The target was the sulfur carrier subunit of molybdopterin synthase from Euryarchaeota, or possibly one domain of it. The site combined an exposed strand with a neighbouring helix that carried acidic side chains, and the binder was a nanobody of 115 residues. All structures and binding outcomes described here were computed, not measured.

Target sequence: MSVKIRFFARFRELLGTDVLATPAPGMTLSGLVKDVAGENKEGYDAIFDEQGAFREFVILMRNTKRVDTADAEKILVTDGDEVAVFPPVAGG

Starting nanobody: QLQLVESGGGLVQAGGSMRLSCAASRNIDDYSMGWHRQAPGKQRELVAKILPGVTLYADSVKGRFTISRDNTKNTVYLQMNSLKVEDTAVYYCAASLRLGSGPYWGQGTQVTVSS

Predicted starting complex, target first:
Amino acid sequence: MSVKIRFFARFRELLGTDVLATPAPGMTLSGLVKDVAGENKEGYDAIFDEQGAFREFVILMRNTKRVDTADAEKILVTDGDEVAVFPPVAGG
Amino acid sequence: QLQLVESGGGLVQAGGSMRLSCAASRNIDDYSMGWHRQAPGKQRELVAKILPGVTLYADSVKGRFTISRDNTKNTVYLQMNSLKVEDTAVYYCAASLRLGSGPYWGQGTQVTVSS
Repeated sequence: MSVKIRFFARFRELLGTDVLATPAPGMTLSGLVKDVAGENKEGYDAIFDEQGAFREFVILMRNTKRVDTADAEKILVTDGDEVAVFPPVAGG
Repeated sequence: QLQLVESGGGLVQAGGSMRLSCAASRNIDDYSMGWHRQAPGKQRELVAKILPGVTLYADSVKGRFTISRDNTKNTVYLQMNSLKVEDTAVYYCAASLRLGSGPYWGQGTQVTVSS
């Protein structure tokens, strides 16, 4: 299984862009982002709060569609998925 | 502190296979373990890394290289198949704590792929 993860704006500066991942079977969207972000404390803290939940302002996309971060732990990643993580932009 | 010793490098013909090992001086259960490489005149680049629930690979090695770990032996492996001349480099084992200090580096092992 191959999944691409992209981080944008200041998340890109902290975590890089274009990460190719091979998740374990049963990996969720939230689990995938946590694992990759956990390689950099500042990057992880920018995305997740102290309980490990996505911060309210974080935008999560899967295959060009926005995903409610509250649902991310219920969505399994699949082969060929493209996951993107953004901070909010001013003015929307 | 954590010490890493790589082994298994050497000379191999293109199309061949080689397995690198990285022995750690202590328990590595909590470490993200990986391999990087540096070719002459180039920057060190990620080859492969094991995270708790995901394995990362550079595009250039996907499908040819496999990283694995045996925590009971405190050892990380890199199985390299279908080797190309472009894979020639010094390969470094790396370890880092999630959200912590690091990385710790080994001394490197030379891999030379001849045509």

Residues are numbered sequentially along each chain, not by an antibody scheme. In the starting model, the binder's CDR2 ran alongside target residues V19 to A24, pairing backbone to backbone. CDR3 lay against the helix around target K34, D35 and G38, while binder S32, K49 and R98 all made polar contacts with target E39.

The first design carried L51R/R98K. Binder L51, in CDR2, had rested against target D35, V36 and E39. R98, in CDR3, had lain against D35 and G38, hydrogen bonded to the backbone of K34 and D35, and formed a salt bridge with E39. Predicted affinity was lower than for the starting nanobody, and the complex could not be modelled with confidence. Extra positive charge might seem suited to an acidic helix, but it may not have made up for losing leucine's nonpolar contact or arginine's hydrogen bonds at position 98.

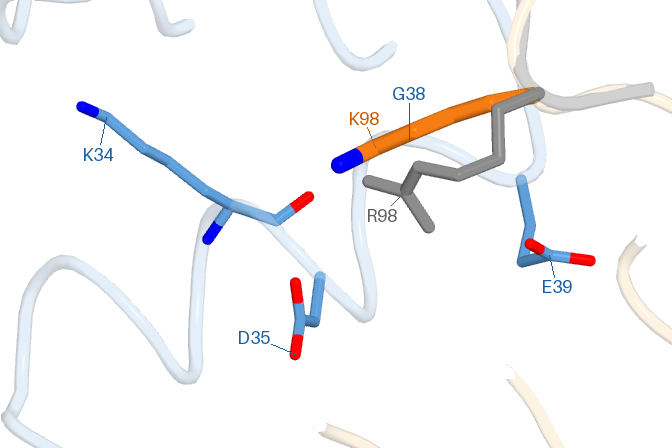
R98K overlaid on the earlier pose near target K34, D35, G38 and E39, with the old side chain gray, the new one orange and target residues blue. The close-ups each come from a single predicted structure, whose polar contacts are dashed; the text counts only contacts that most of the models share.

G53F/V54Y put two aromatic rings into CDR2. The backbone of binder G53 had hydrogen bonded to target A24 and D35, and V54 had nestled among A21, T22, P23, L32 and D35. The design was predicted to bind worse than the start. No reliable pose emerged, though tyrosine may have been too large for the space between strand and helix.

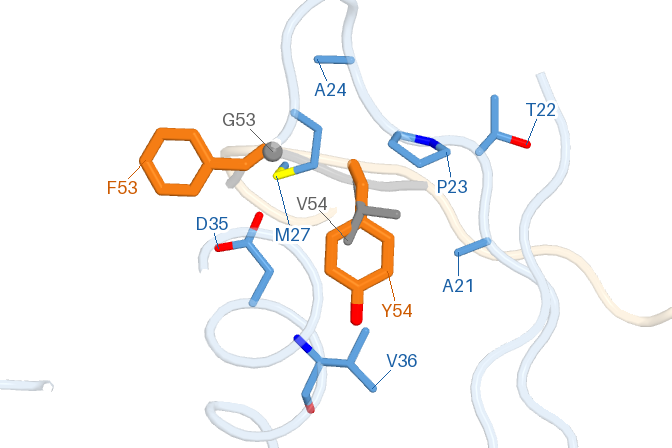
G53F/V54Y overlaid on the earlier pose, with target A21 to A24, M27 and D35.

T55Q/L56D changed the next two CDR2 residues. Binder T55 had paired its backbone with target T22, while L56 had covered V19 and A21. Together the mutations were predicted to be deleterious, and the binder's placement was uncertain. A carboxylate would be a poor partner for those two nonpolar side chains, although the glutamine may also have contributed.

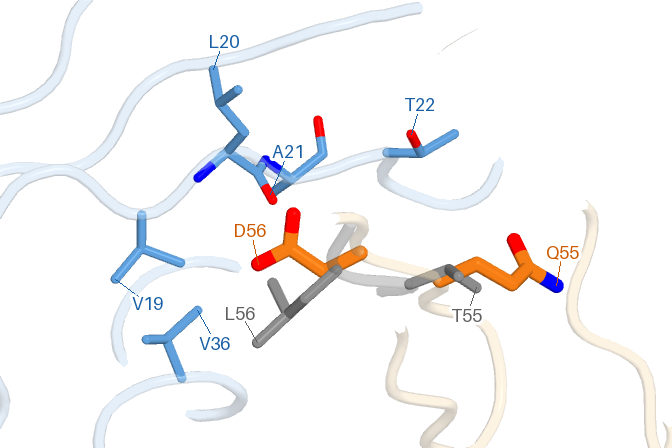
T55Q/L56D overlaid on the earlier pose beside target V19 to T22.

In T55Y/L56W, the same binder residues, which had met target T22, V19 and A21, became aromatic. Predicted affinity was lower, so the starting nanobody remained the best design so far. New contacts could not be assigned reliably. Tryptophan kept position 56 hydrophobic, but its bulk could have disturbed the pairing of the two backbones.

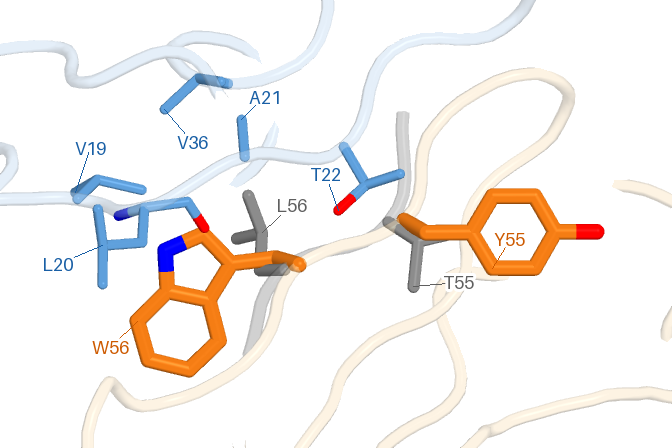
T55Y/L56W overlaid on the earlier pose beside target V19 to T22 and V36.

V54S shrank the CDR2 valine that had sat among target A21, T22, P23, L32 and D35. The mutation was predicted to be beneficial and was carried forward. Serine kept only the packing against P23, but hydrogen bonded to D35 through both its backbone and its side chain. A small hydroxyl beside that carboxylate was apparently worth more than valine's broader nonpolar contact.

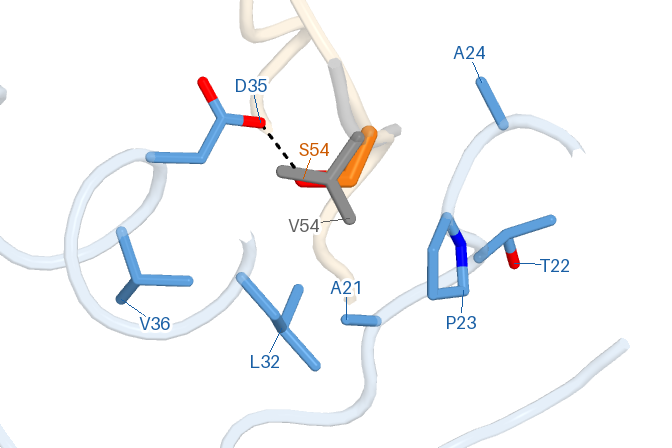
V54S among target A21 to A24, L32, D35 and V36.

L51P/R98K was made on the V54S design. Binder L51 had touched target D35, V36 and E39, and R98 had lain along K34, D35 and G38, its salt bridge now with D35. This design was predicted to bind far worse, and it yielded no dependable pose. Proline removes a backbone hydrogen bond donor and could have distorted CDR2, but its effect could not be separated from the lysine's.

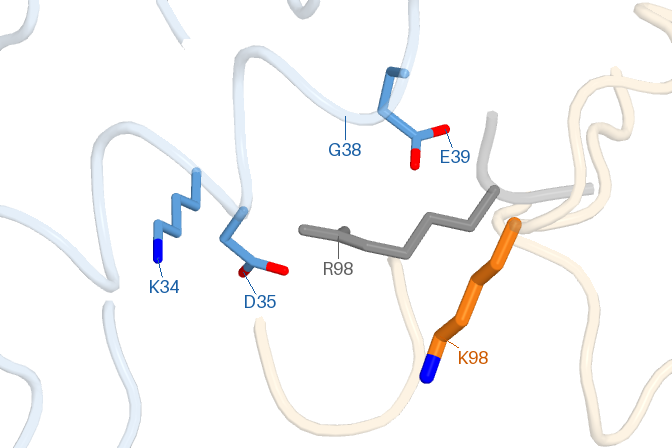
R98K overlaid on the earlier pose at target K34, D35, G38 and E39.

T55I/R98Y altered both CDR2 and CDR3. Binder T55 had made a backbone hydrogen bond with target T22, and R98 had combined contacts along the helix with its salt bridge to D35. Predicted affinity was higher, making V54S/T55I/R98Y the best design so far. I55 preserved the bond to T22. Y98 gave up the salt bridge, but lay across K34, D35 and G38 and hydrogen bonded to the K34 backbone. A flat ring may suit the helix where glycine leaves its surface open, and isoleucine favors an extended backbone, so either mutation could have supplied the gain.

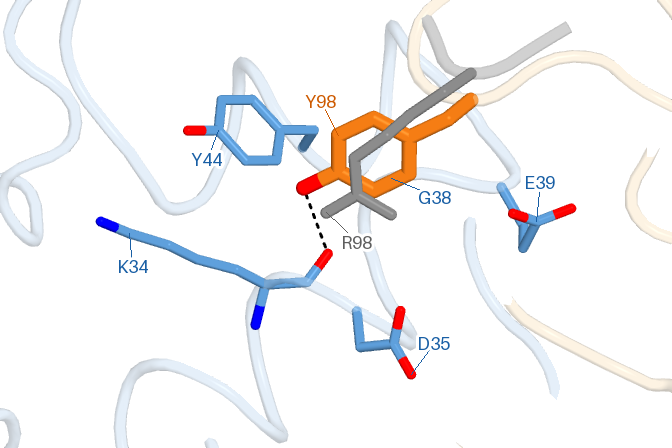
R98Y with target K34, D35, G38, E39 and Y44.

L56F enlarged the CDR2 leucine, which by then had contacts with target V36 as well as V19 and A21. It was predicted to be severely damaging, leaving the binding arrangement unresolved. Since phenylalanine is also hydrophobic, the result suggested that this patch was sensitive to size and shape.

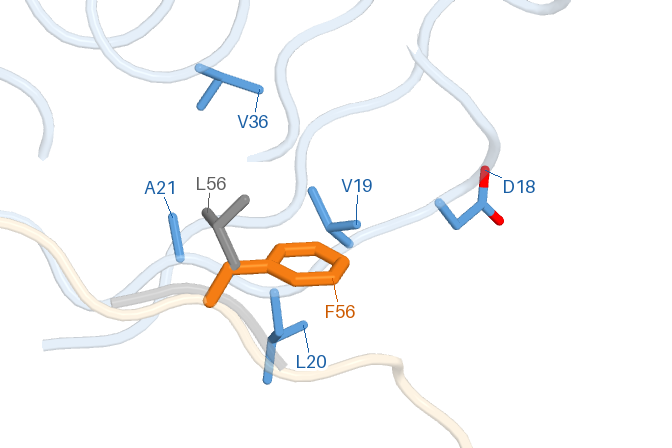
L56F overlaid on the earlier pose near target V19, A21 and V36.

L56D/S96T replaced that same leucine over target V19, A21 and V36, along with a CDR3 serine that had hydrogen bonded to target E39. Predicted affinity was much lower, and no trustworthy complex was obtained. Burying a charge against the nonpolar patch was a plausible cause, though threonine's extra methyl group might also have hindered the bond to E39.

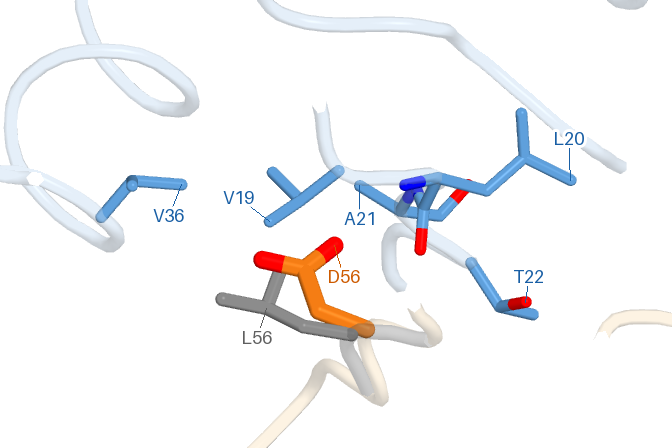
L56D overlaid on the earlier pose beside target V19 to T22 and V36.

The next design was S32D/G53A. Binder S32, in CDR1, had hydrogen bonded to target E39, and the G53 backbone had bonded to A24 and D35. The pair was predicted to be strongly deleterious. With no settled pose the cause was uncertain, but aspartate at position 32 would be expected to repel E39. The alanine's own effect was unknown.

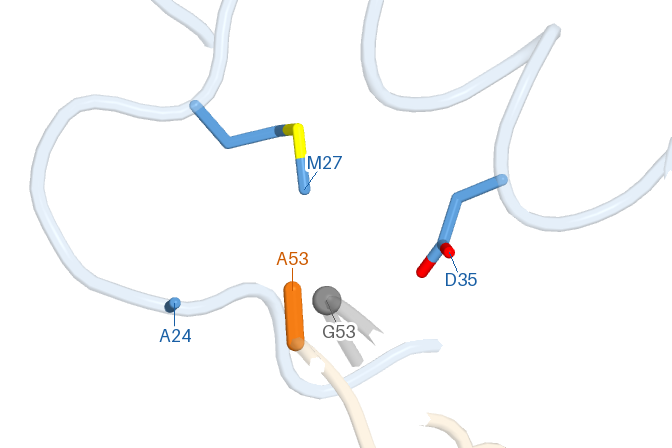
G53A overlaid on the earlier pose near target A24, M27 and D35.

L99M changed a CDR3 residue that had leaned on target G38 and Y44 and shared a backbone hydrogen bond with G38. The design was predicted to bind worse than the best design so far. Methionine retained all those contacts, while elsewhere binder L56 lost touch with target V36. The local contacts did not explain the decline.

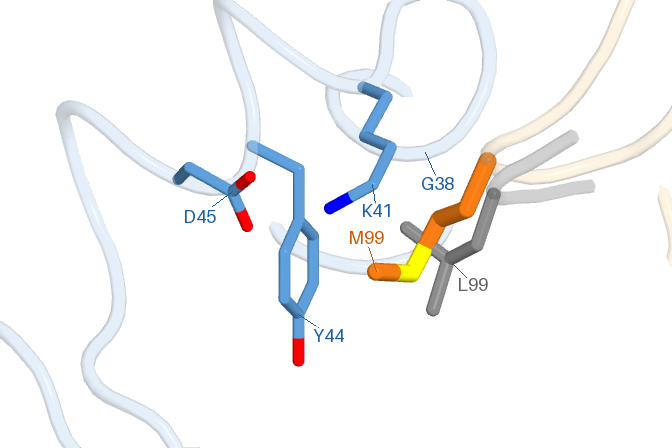
L99M with target G38, K41, Y44 and D45.

L51K placed a positive charge where the binder's leucine had rested on target D35, V36 and E39. Predicted affinity was far lower, and the nanobody could not be placed confidently. Despite the acids on either side, this position probably needed to cover V36 with a nonpolar group, a reading consistent with the earlier arginine design.

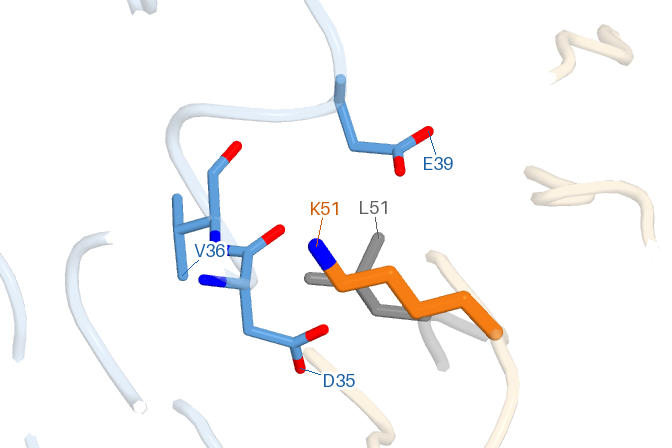
L51K overlaid on the earlier pose at target D35, V36 and E39.

S54K exchanged the CDR2 serine, which had touched target P23 and hydrogen bonded to D35, for a long basic residue. The mutation was predicted to be highly damaging. No credible pose supported a salt bridge to D35. Taken with the valine and tyrosine designs, this pointed to a tight space best filled by a small side chain.

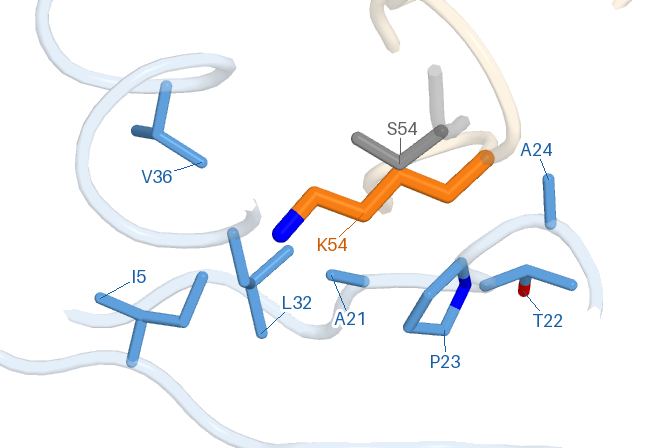
S54K overlaid on the earlier pose among target A21 to A24, L32 and V36.

L56N substituted an amide of similar size for the binder leucine covering target V19, A21 and V36. This design was predicted to bind much worse, and its contacts remained undetermined. Size alone seemed insufficient, probably because those nonpolar side chains offered the amide nothing to replace its hydrogen bonds with water.

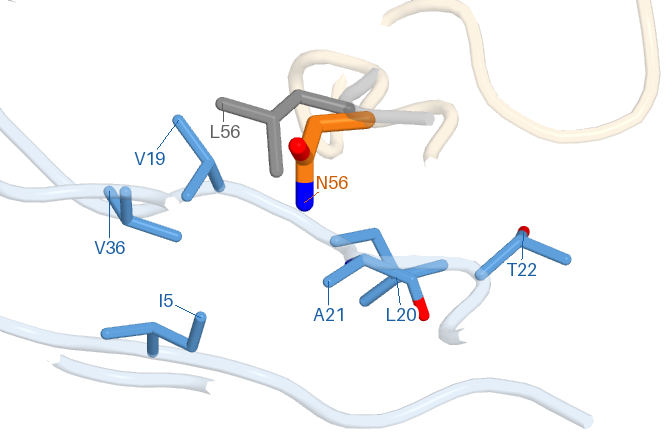
L56N overlaid on the earlier pose near target V19 to T22 and V36.

G53H/Y57Q changed two CDR2 residues that had engaged the target through their backbones, G53 with A24 and D35, and Y57 with L20. The pair was predicted to be highly advantageous, and both mutations were kept. Those hydrogen bonds survived, and H53 added packing against D35, although binder S54 no longer touched target P23. The histidine's contact may have helped, but the glutamine's share could not be separated from it. Position 53 evidently did not require glycine.

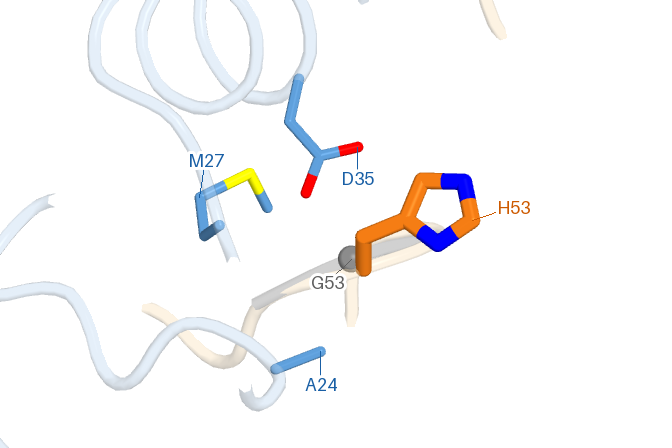
G53H with target A24, M27 and D35.

Y98E, made on that new background, replaced the CDR3 ring that had covered target K34, D35 and G38 and hydrogen bonded to the K34 backbone. Predicted affinity was much lower. Glutamate only grazed G38, so the likely costs were the lost packing and hydrogen bond, perhaps compounded by repulsion from target D35 and E39.

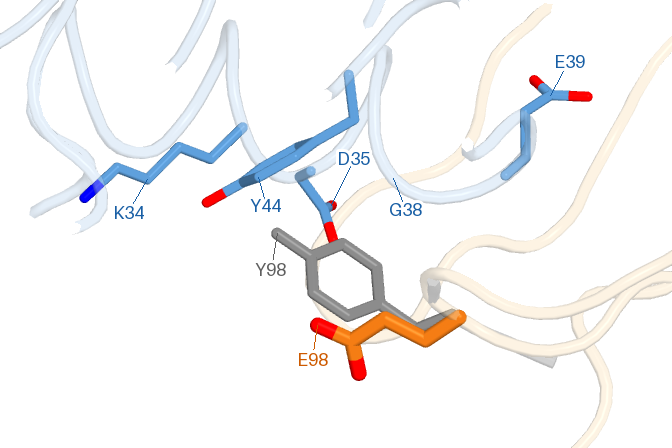
Y98E with target K34, D35, G38, E39 and Y44.

S32N/L51Y enlarged two binder residues facing the helix. S32 had hydrogen bonded to target E39, and L51 had sat against D35, V36 and E39. The combination was predicted to be strongly deleterious, with a pose too uncertain to interpret. Either larger side chain might have crowded the region around E39.

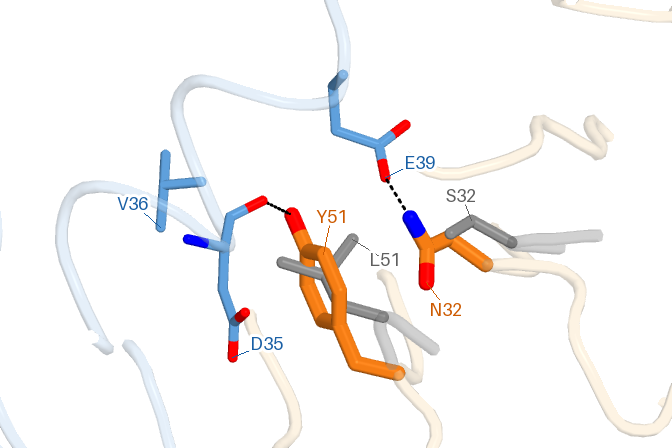
S32N/L51Y with target D35, V36 and E39.

The best design overall was G53H/V54S/T55I/Y57Q/R98Y. It was predicted to bind far better than the starting nanobody, and its interface was modelled with confidence.

Final sequence: QLQLVESGGGLVQAGGSMRLSCAASRNIDDYSMGWHRQAPGKQRELVAKILPHSILQADSVKGRFTISRDNTKNTVYLQMNSLKVEDTAVYYCAASLYLGSGPYWGQGTQVTVSS

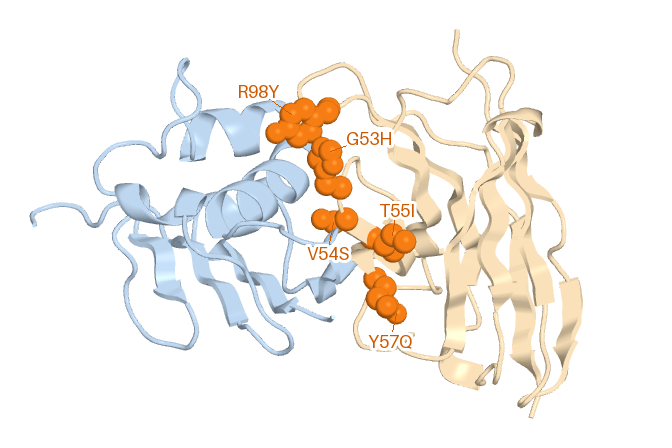
The whole final complex, with the target pale blue, the binder pale orange and side chains that differ from the start as orange spheres.

The predictions favored a binder whose CDR2 backbone paired with the target strand and the loop after it, joining binder positions 53, 55 and 57 to target A24, T22 and L20. Histidine, isoleucine and glutamine served there, though none was tested alone. Single mutations gave firmer support for a small hydrogen bonding residue at binder position 54, facing target D35, and for leucines at 51, 56 and 99, covering target V36, the V19/A21 patch and G38/Y44 respectively.

Along the helix, the favored design laid binder Y98 across target K34, D35 and G38, and met target E39 with hydrogen bonds from binder S32 and S96 and a salt bridge from K49, which was never varied. The predictions argued against lysine at binder 51 or 54, aromatic or polar replacements at 56, glutamate at 98 and methionine at 99, and less directly against changing S32. Although the helix was acidic, they favored close nonpolar fit and well placed hydrogen bonds over added positive charge.